The binder covers a mostly helical surface on a bacteriocin immunity protein from Streptococcus, where tyrosines and aliphatic side chains lie among glutamines and arginines. The binder is a nanobody, whose variable loops are called CDR1, CDR2 and CDR3. Every structure and binding effect here comes from computation, and none is measured.

Target sequence: MNKECHSLYRQIQLSYGNAGIRENEELSQMLLTASNQLIRSENVSLVAARLNRQLDLYLASHALKLPQAMLVLKQKLQVEAQNYRVAKVPSVMLTLFGFGKK

Starting nanobody: QVQLVESGGGLVQAGGSLRLSCAASRRTFSIQTMAWFRQAPGKEREFVAKIDLGDDSTTYGDSVKGRFTISRDKGKNTVYLQMDSLKPEDTAVYYCAASFFKYIDPRDPSSYYWGQGTQVTVSS

Structure prediction before any mutation:
């Protein structure tokens, strides 16, 4: 596994090591799924983008409380997800604005 | 969550042998690693042995190398610790541990699930 994959994998483990996270079925399942995706794919930016989106949805549905054990992971996901988001977002925004082709 | 059931502890004379067993239940995800730790009175919990359930690779603590052997049943989440040439300093509560992670530092147990422990006492 490359350095960036190891770094994200380790941060997932550290967050998972918190007892409150392990007892949270939804968060623990997200973390374990993401760790397995890293092993299989070694695609750091894709896994980070997926997990970051899942955490955003979690926050929206759980009164905006993110456990402290997840904070460092969340920051790291934002950084690692940038390459994936940049490839997708600008094209969609340009399409929406340029729709007045008529 | 993981449930761990340990057995096989007891009293033994120095130079003797014991075999510990640990059975782990699984839920949705497969257990990737199982390990043994021990804690003597007044001391910190110490790593003893680890086995990767995917490829059966093993790692041992320096104080037990050559005397202890970790093994498992193929297709089950049951591990064993064969303890030979036992010494009084091996006296401790032995804990079984399990993890859902493949890559883990055996000296950093924060992601492990823990059993209740089994007492091993080695008399002079």
């Amino acid at each position: 596994m490359n350095k960036e994959c190891h770094s994200l994998y380790r941060q997932i483990q550290l967050s998972y090591g918190n007892a409150g996270i392990r007892e949270n079925e939804e968060l623990s399942q997200m973390l374990l799924t993401a760790s397995n995706q890293l092993i299989r794919s070694e695609n750091v930016s894709l896994v980070a983008a997926r997990l970051n989106r899942q955490l955003d949805l979690y926050l929206a549905s759980h009164a905006l409380k993110l456990p402290q054990a997840m904070l460092v992971l969340k920051q790291k996901l934002q950084v690692e997800a940038q390459n994936y988001r940049v490839a997708k977002v600008p094209s969609v925004m340009l399409t929406l604005f340029g729709f007045g082709k008529k | 969550q993981v449930q761990l059931v340990e057995s096989g502890g007891g009293l033994v004379q120095a130079g003797g042998s014991l075999r510990l067993s640990c059975a782990a239940s699984r839920r949705t995800f497969s257990i990737q690693t199982m390990a043994w730790f021990r804690q003597a009175p007044g001391k910190e919990r110490e790593f003893v042995a680890k086995i990767d359930l995917g490829d059966d690779s093993t790692t041992y603590g320096d104080s037990v190398k050559g005397r202890f052997t970790i093994s498992r049943d193929k297709g089950k989440n049951t591990v064993y610790l064969q303890m030979d040439s036992l010494k009084p300093e091996d006296t401790a509560v032995y804990y079984c541990a399990a993890s859902f992670f493949k890559y883990i530092d055996p000296r950093d147990p924060s992601s492990y699930y823990w059993g209740q422990g089994t007492q091993v006492t080695v008399s002079s």

Residues are numbered sequentially along each chain, not by an antibody scheme. All mutations are in the nanobody, and each mutant is built on, and compared with, the best design so far.

## Mutant 1

Q: What would you expect if K102->A were applied to the binder?

A: Expect stronger binding, probably. This CDR3 residue hydrogen-bonds to target Y9 through its backbone, so alanine keeps the bond while shedding a long, charged side chain. Binder F100 gains packing on target Y16, and binder S111 gains a hydrogen bond to target Q13 as binder Y103 loses its own. The smaller residue may let the loop settle better. The mutation is kept.

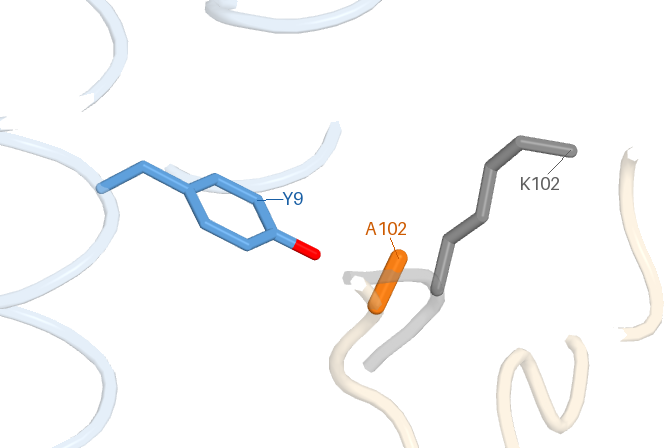
K102->A beside target Y9, with the old side chain gray, the new one orange and target residues blue. Each close-up shows one of several predicted models, with close polar atoms joined by dashes; the text goes by what most predictions agree on, which may be fewer bonds.

## Mutant 2

Q: True or false: F100->Y + A102->G + Y103->N + S111->K makes the nanobody a weaker binder.

A: True, it is predicted to be far weaker, with no reliable bound arrangement. Beforehand, binder F100 rests on target Y16 and L32, and binder Y103 on target M1, H6 and Y9. Losing the Y103 ring and loosening the loop with glycine could both hurt, but the mutations cannot be judged separately. The set is dropped.

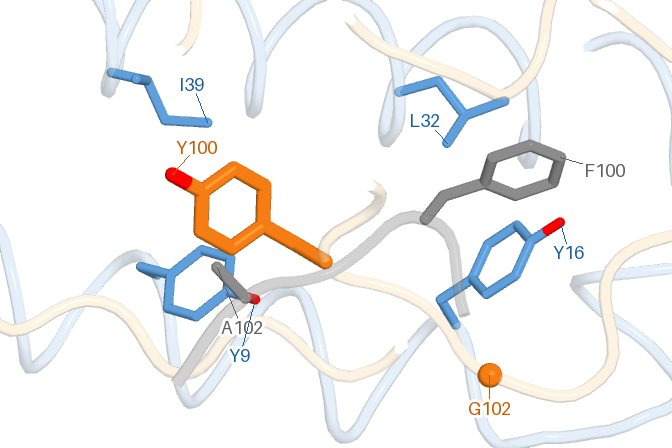
F100->Y + A102->G, with target Y9, Y16, L32 and I39.

## Mutant 3

Q: F101->N + S110->K: good idea or bad idea for binding?

A: Bad idea; predicted binding drops sharply, and the pair is discarded. The binder's F101 ring nestles among target Y9, I12, Q13, Y16, L32 and S35, while binder S110 only grazes target G17 and R22. The mutant has no dependable placement. Small, polar asparagine probably suits that largely hydrophobic pocket poorly, though a lysine near R22 may share the blame.

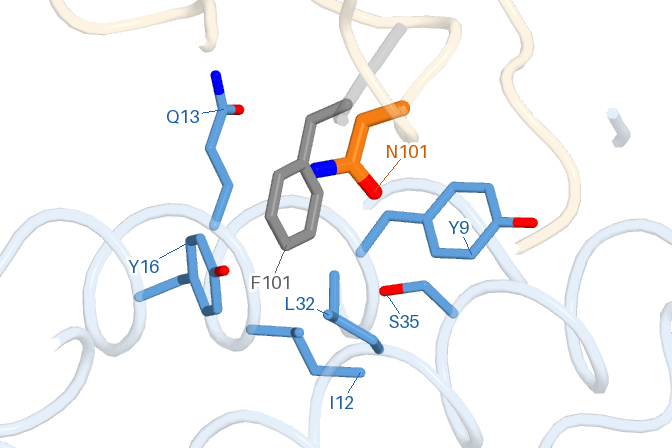
F101->N, with target Y9, I12, Q13, Y16, L32 and S35.

## Mutant 4

Q: Does F100->D + Y103->K + S111->Y + Y113->R compromise binding relative to the best design so far?

A: Yes, severely in the prediction, which finds no convincing complex. Aromatic rings that pack on the target become charged side chains, including binder Y113, which hydrogen-bonds to target Y16 and lies against Y16 and R22. Charges are costly to bury, a plausible cause, although none is tested alone. The set is left behind.

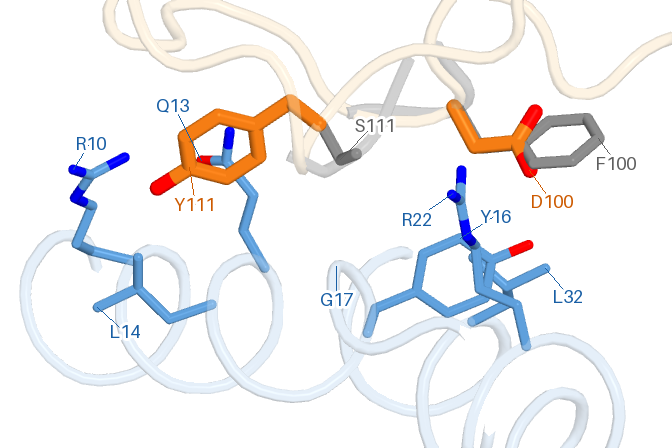
S111->Y + F100->D laid onto the earlier design's pose, with target residues including Q13, Y16, R22 and L32.

## Mutant 5

Q: What would you expect from S110->Y?

A: Expect weaker binding, likely. The binder's serine just brushes target G17 and R22, whereas tyrosine packs on target L14. A new contact need not be a gain: the bulky ring may disturb the loop's fit. Serine stays.

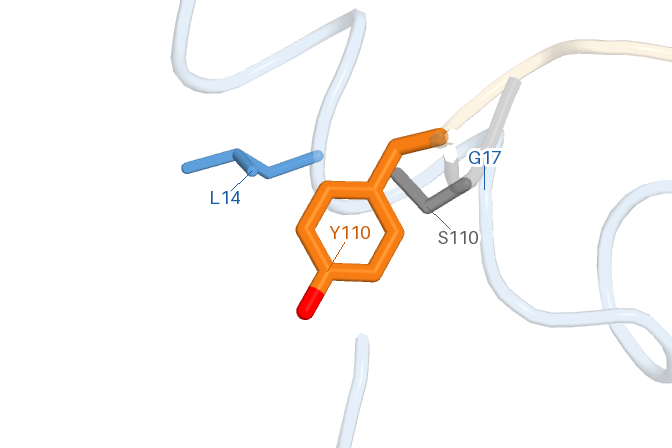
S110->Y, with target L14 and G17.

## Mutant 6

Q: True or false: I104->P weakens binding.

A: True, and the predicted loss is large, leaving no trustworthy binding position. Binder I104 hardly reaches target Q13, so lost contact explains little. Proline restricts the backbone and removes its amide hydrogen, which may distort the neighbouring stretch of CDR3. It is not kept.

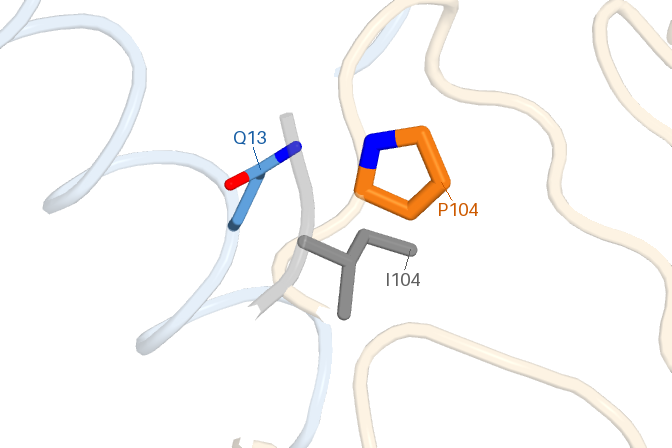
I104->P, with target Q13.

## Mutant 7

Q: Is F101->I a good idea or a bad idea for binding?

A: Bad idea; computed affinity falls steeply, and the binder no longer docks convincingly. Isoleucine is hydrophobic too, but it is shorter and branched. The pocket between target Y9, Y16 and L32 seems to need the reach and flat shape of a ring. Phenylalanine stays.

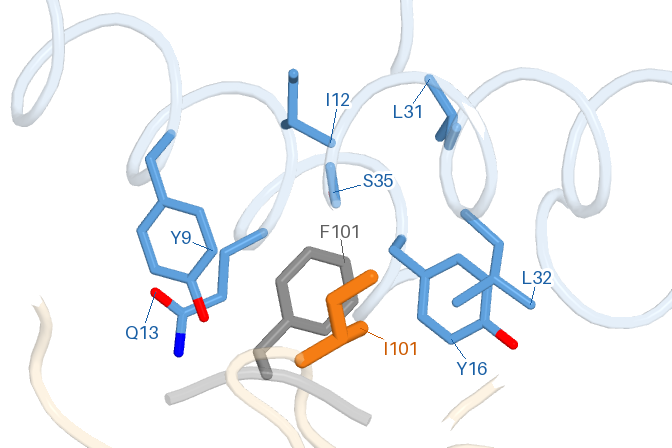
F101->I, with target residues including Y9, I12, Y16 and L32.

## Mutant 8

Q: Does F29->Y compromise binding?

A: Yes, modelled binding is weaker. Either ring at this CDR1 position packs on target Q29 and L32, so the contacts do not explain the loss. Perhaps the added hydroxyl gives up water without finding a partner. The mutation is dropped.

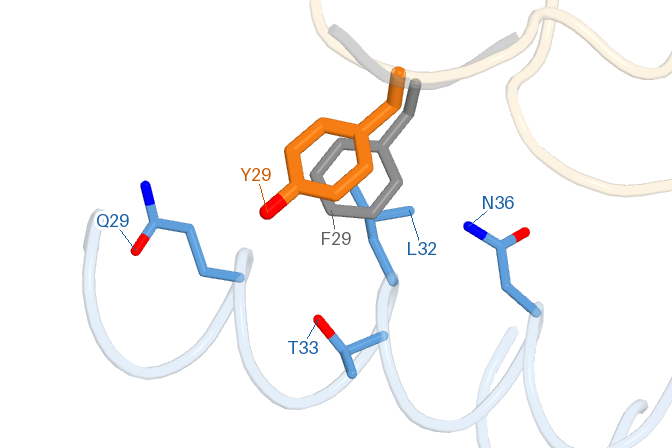
F29->Y, with target Q29, L32, T33 and N36.

## Mutant 9

Q: What would you expect if D108->E were tested against the target?

A: Expect roughly unchanged binding. Both acidic side chains form a salt bridge from CDR3 to target R10, whose flexible side chain presumably accommodates the extra length. With nothing gained, aspartate stays.

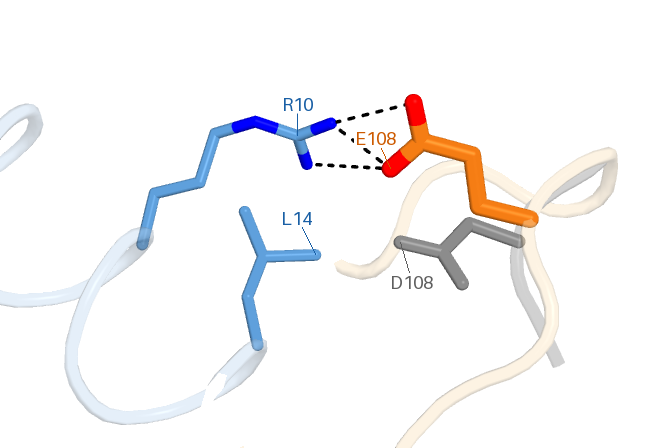
D108->E, with target R10 and L14.

## Mutant 10

Q: True or false: F100->R + P109->L + S110->G + S111->Y makes the nanobody a weaker binder.

A: True, much weaker by prediction, with no credible bound structure. Arginine puts a charge where binder F100 packs on target Y16 and L32, and a large ring replaces binder S111, which hydrogen-bonds to target Q13. The other mutations could reshape the loop. No single cause stands out, and the set is discarded.

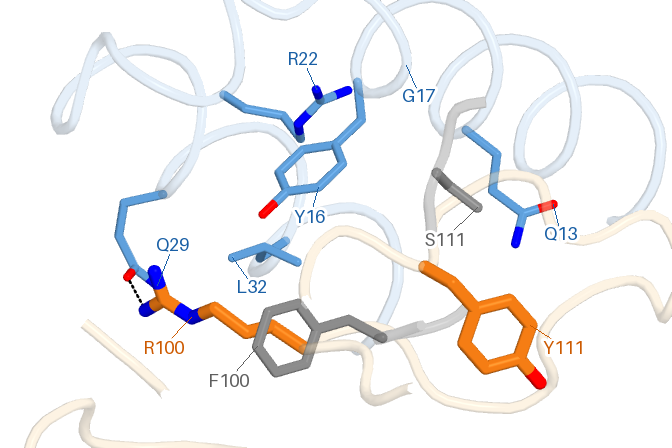
F100->R + S111->Y, with target residues including Q13, Y16, R22 and L32.

## Mutant 11

Q: S111->L: good idea or bad idea for binding?

A: Good idea, predicted affinity rises. The binder trades serine's hydrogen bond to target Q13 for leucine's packing on Q13 and Y16. The backbone of binder A102 now bonds to Q13, while binder F100 loses touch with Y16. Covering this surface with a medium-sized hydrophobic side chain appears to pay, especially as Q13 still has a polar partner. Leucine is carried forward.

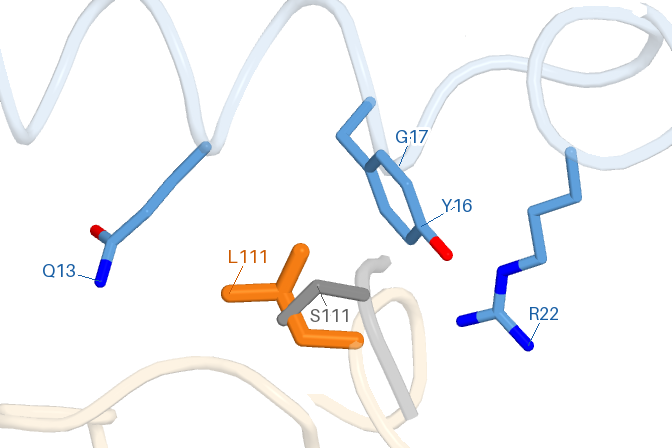
S111->L, with target Q13, Y16, G17 and R22.

## Mutant 12

Q: Does S30->D + I104->V + D105->E + P109->E compromise binding?

A: No, it is a predicted improvement, and the whole set is kept. Binder V104 skims target Q13 as isoleucine did, and position 109 loses its faint touch on target R22. Neither position 30, in CDR1, nor position 105 makes a lasting contact before or after. The contacts do not account for the gain, though extra negative charge might complement the target's arginines from a distance.

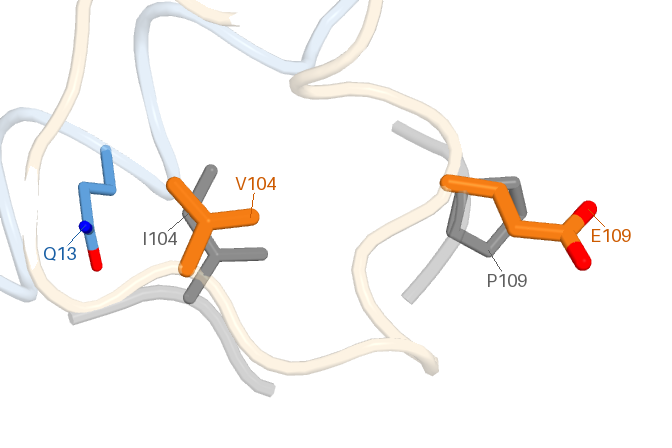
I104->V + P109->E, with target Q13.

## Mutant 13

Q: What would you expect from R107->S?

A: Expect about the same binding. Neither side chain at this CDR3 position holds a contact with the target. Removing a positive charge brings no clear benefit, so net charge alone seems a poor guide. Arginine stays.

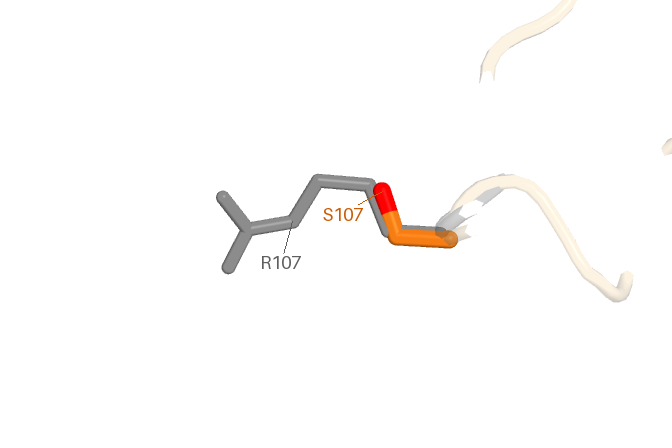
R107->S, with no target residue close enough to be drawn.

## Mutant 14

Q: True or false: D52->N + F100->P weakens binding.

A: False, the nanobody is predicted to bind more strongly, and both mutations are kept. Binder position 52, in CDR2, has no stable contact either way. Binder P100 packs on target Y16 and L32, where phenylalanine reached only L32. Binder Y103 gains backbone hydrogen bonds to target Y9 and Q13 and packs on I39. In exchange, binder F29 leaves target Q29, and binder A102 loses its bond to Q13. Proline may hold CDR3 in a helpful shape, but its effect is not separated from that of N52.

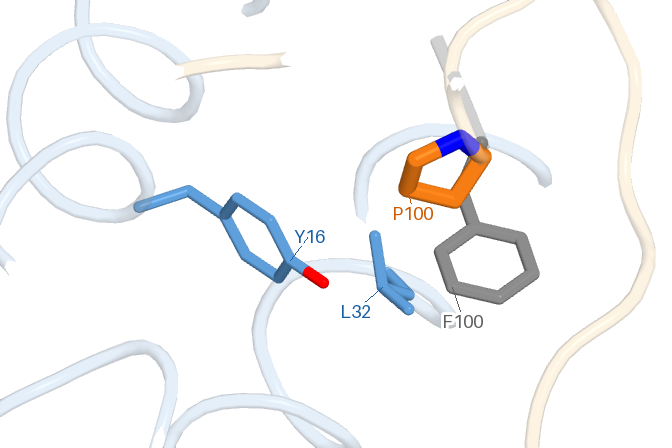
F100->P, with target Y16 and L32.

## Mutant 15

Q: Is F101->Y + V104->N a good idea or a bad idea for binding?

A: Bad idea; modelled binding plunges, and no reliable complex emerges. Tyrosine keeps the ring but may force a hydroxyl into the pocket lined by target Y9, Y16 and L32. Binder V104 only grazes target Q13, yet asparagine there could also upset the loop. The pair is dropped.

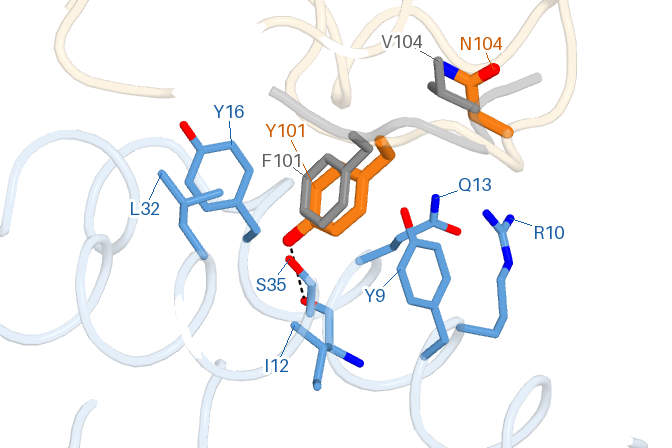
F101->Y + V104->N, with target residues including Y9, Q13, Y16 and L32.

## Mutant 16

Q: Does F101->T + L111->I + Y112->W + Y113->S compromise binding?

A: Yes, heavily in the prediction, with the binder's placement left uncertain. Small polar residues replace both the pocket-filling F101 and the Y113 that meets target Y16 and R22. The binder's supports against target Q13 and R22, at positions 111 and 112, change too. Losing F101 is a likely contributor, given mutant 7. The set is discarded.

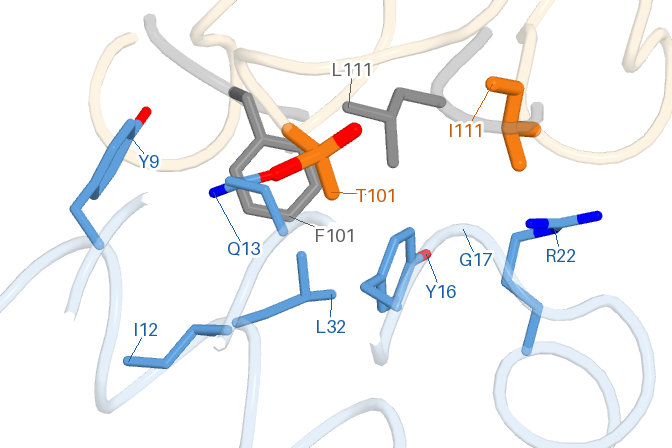
F101->T + L111->I, with target residues including Y9, Q13, Y16 and L32.

## Mutant 17

Q: What would you expect if Y112->N were applied to the binder?

A: Expect little change in binding. Binder Y112 hydrogen-bonds to target R22 through its backbone, whereas asparagine packs on target Y16. Binder D108 also loses its salt bridge to target R10, and binder S110 loses its contacts with target G17 and R22. This edge of the interface appears able to rearrange at little cost. Tyrosine stays.

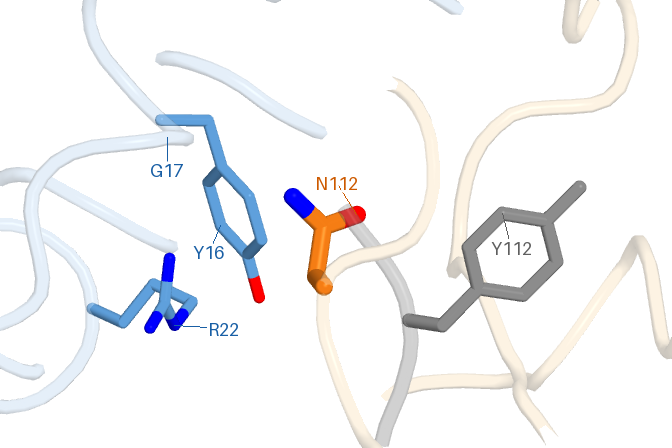
Y112->N, with target Y16, G17 and R22.

## What this target wants

The best design overall is mutant 14, which carries S30->D + D52->N + F100->P + K102->A + I104->V + D105->E + P109->E + S111->L. It is predicted to bind far better than the starting nanobody, with a confidently modelled interface.

Final sequence: QVQLVESGGGLVQAGGSLRLSCAASRRTFDIQTMAWFRQAPGKEREFVAKINLGDDSTTYGDSVKGRFTISRDKGKNTVYLQMDSLKPEDTAVYYCAASPFAYVEPRDESLYYWGQGTQVTVSS

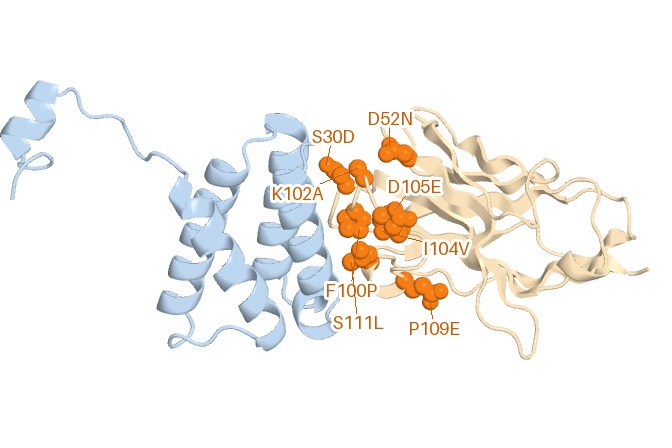
The whole final complex, with the target pale blue, the binder pale orange and side chains that differ from the start as orange spheres.

The predictions favor an interface built on CDR3, with phenylalanine at binder position 101 set among target Y9, Q13, Y16, L32 and S35. Around it they favor compact residues: alanine at 102 and proline at 100, the latter tested only alongside N52. Binder Y103 lies against target M1, Y9 and I39, and its backbone bonds to Y9 and Q13.

They also favor hydrophobic leucine at binder position 111, over target Q13, and retain binder Y113 against target Y16 and R22. From CDR1, phenylalanine is preferred to tyrosine at position 29 beside target L32, and the binder's Q32 hydrogen-bonds to target N36. Binder positions 107, 108 and 112 look more forgiving, and even the salt bridge to target R10 appears dispensable.

The predictions argue against replacing F101, even with hydrophobic isoleucine, and against proline at 104 or bulky tyrosine at 110. They also warrant caution about swapping the binder's packing rings for charged or small polar side chains, although those swaps are only tested in combination.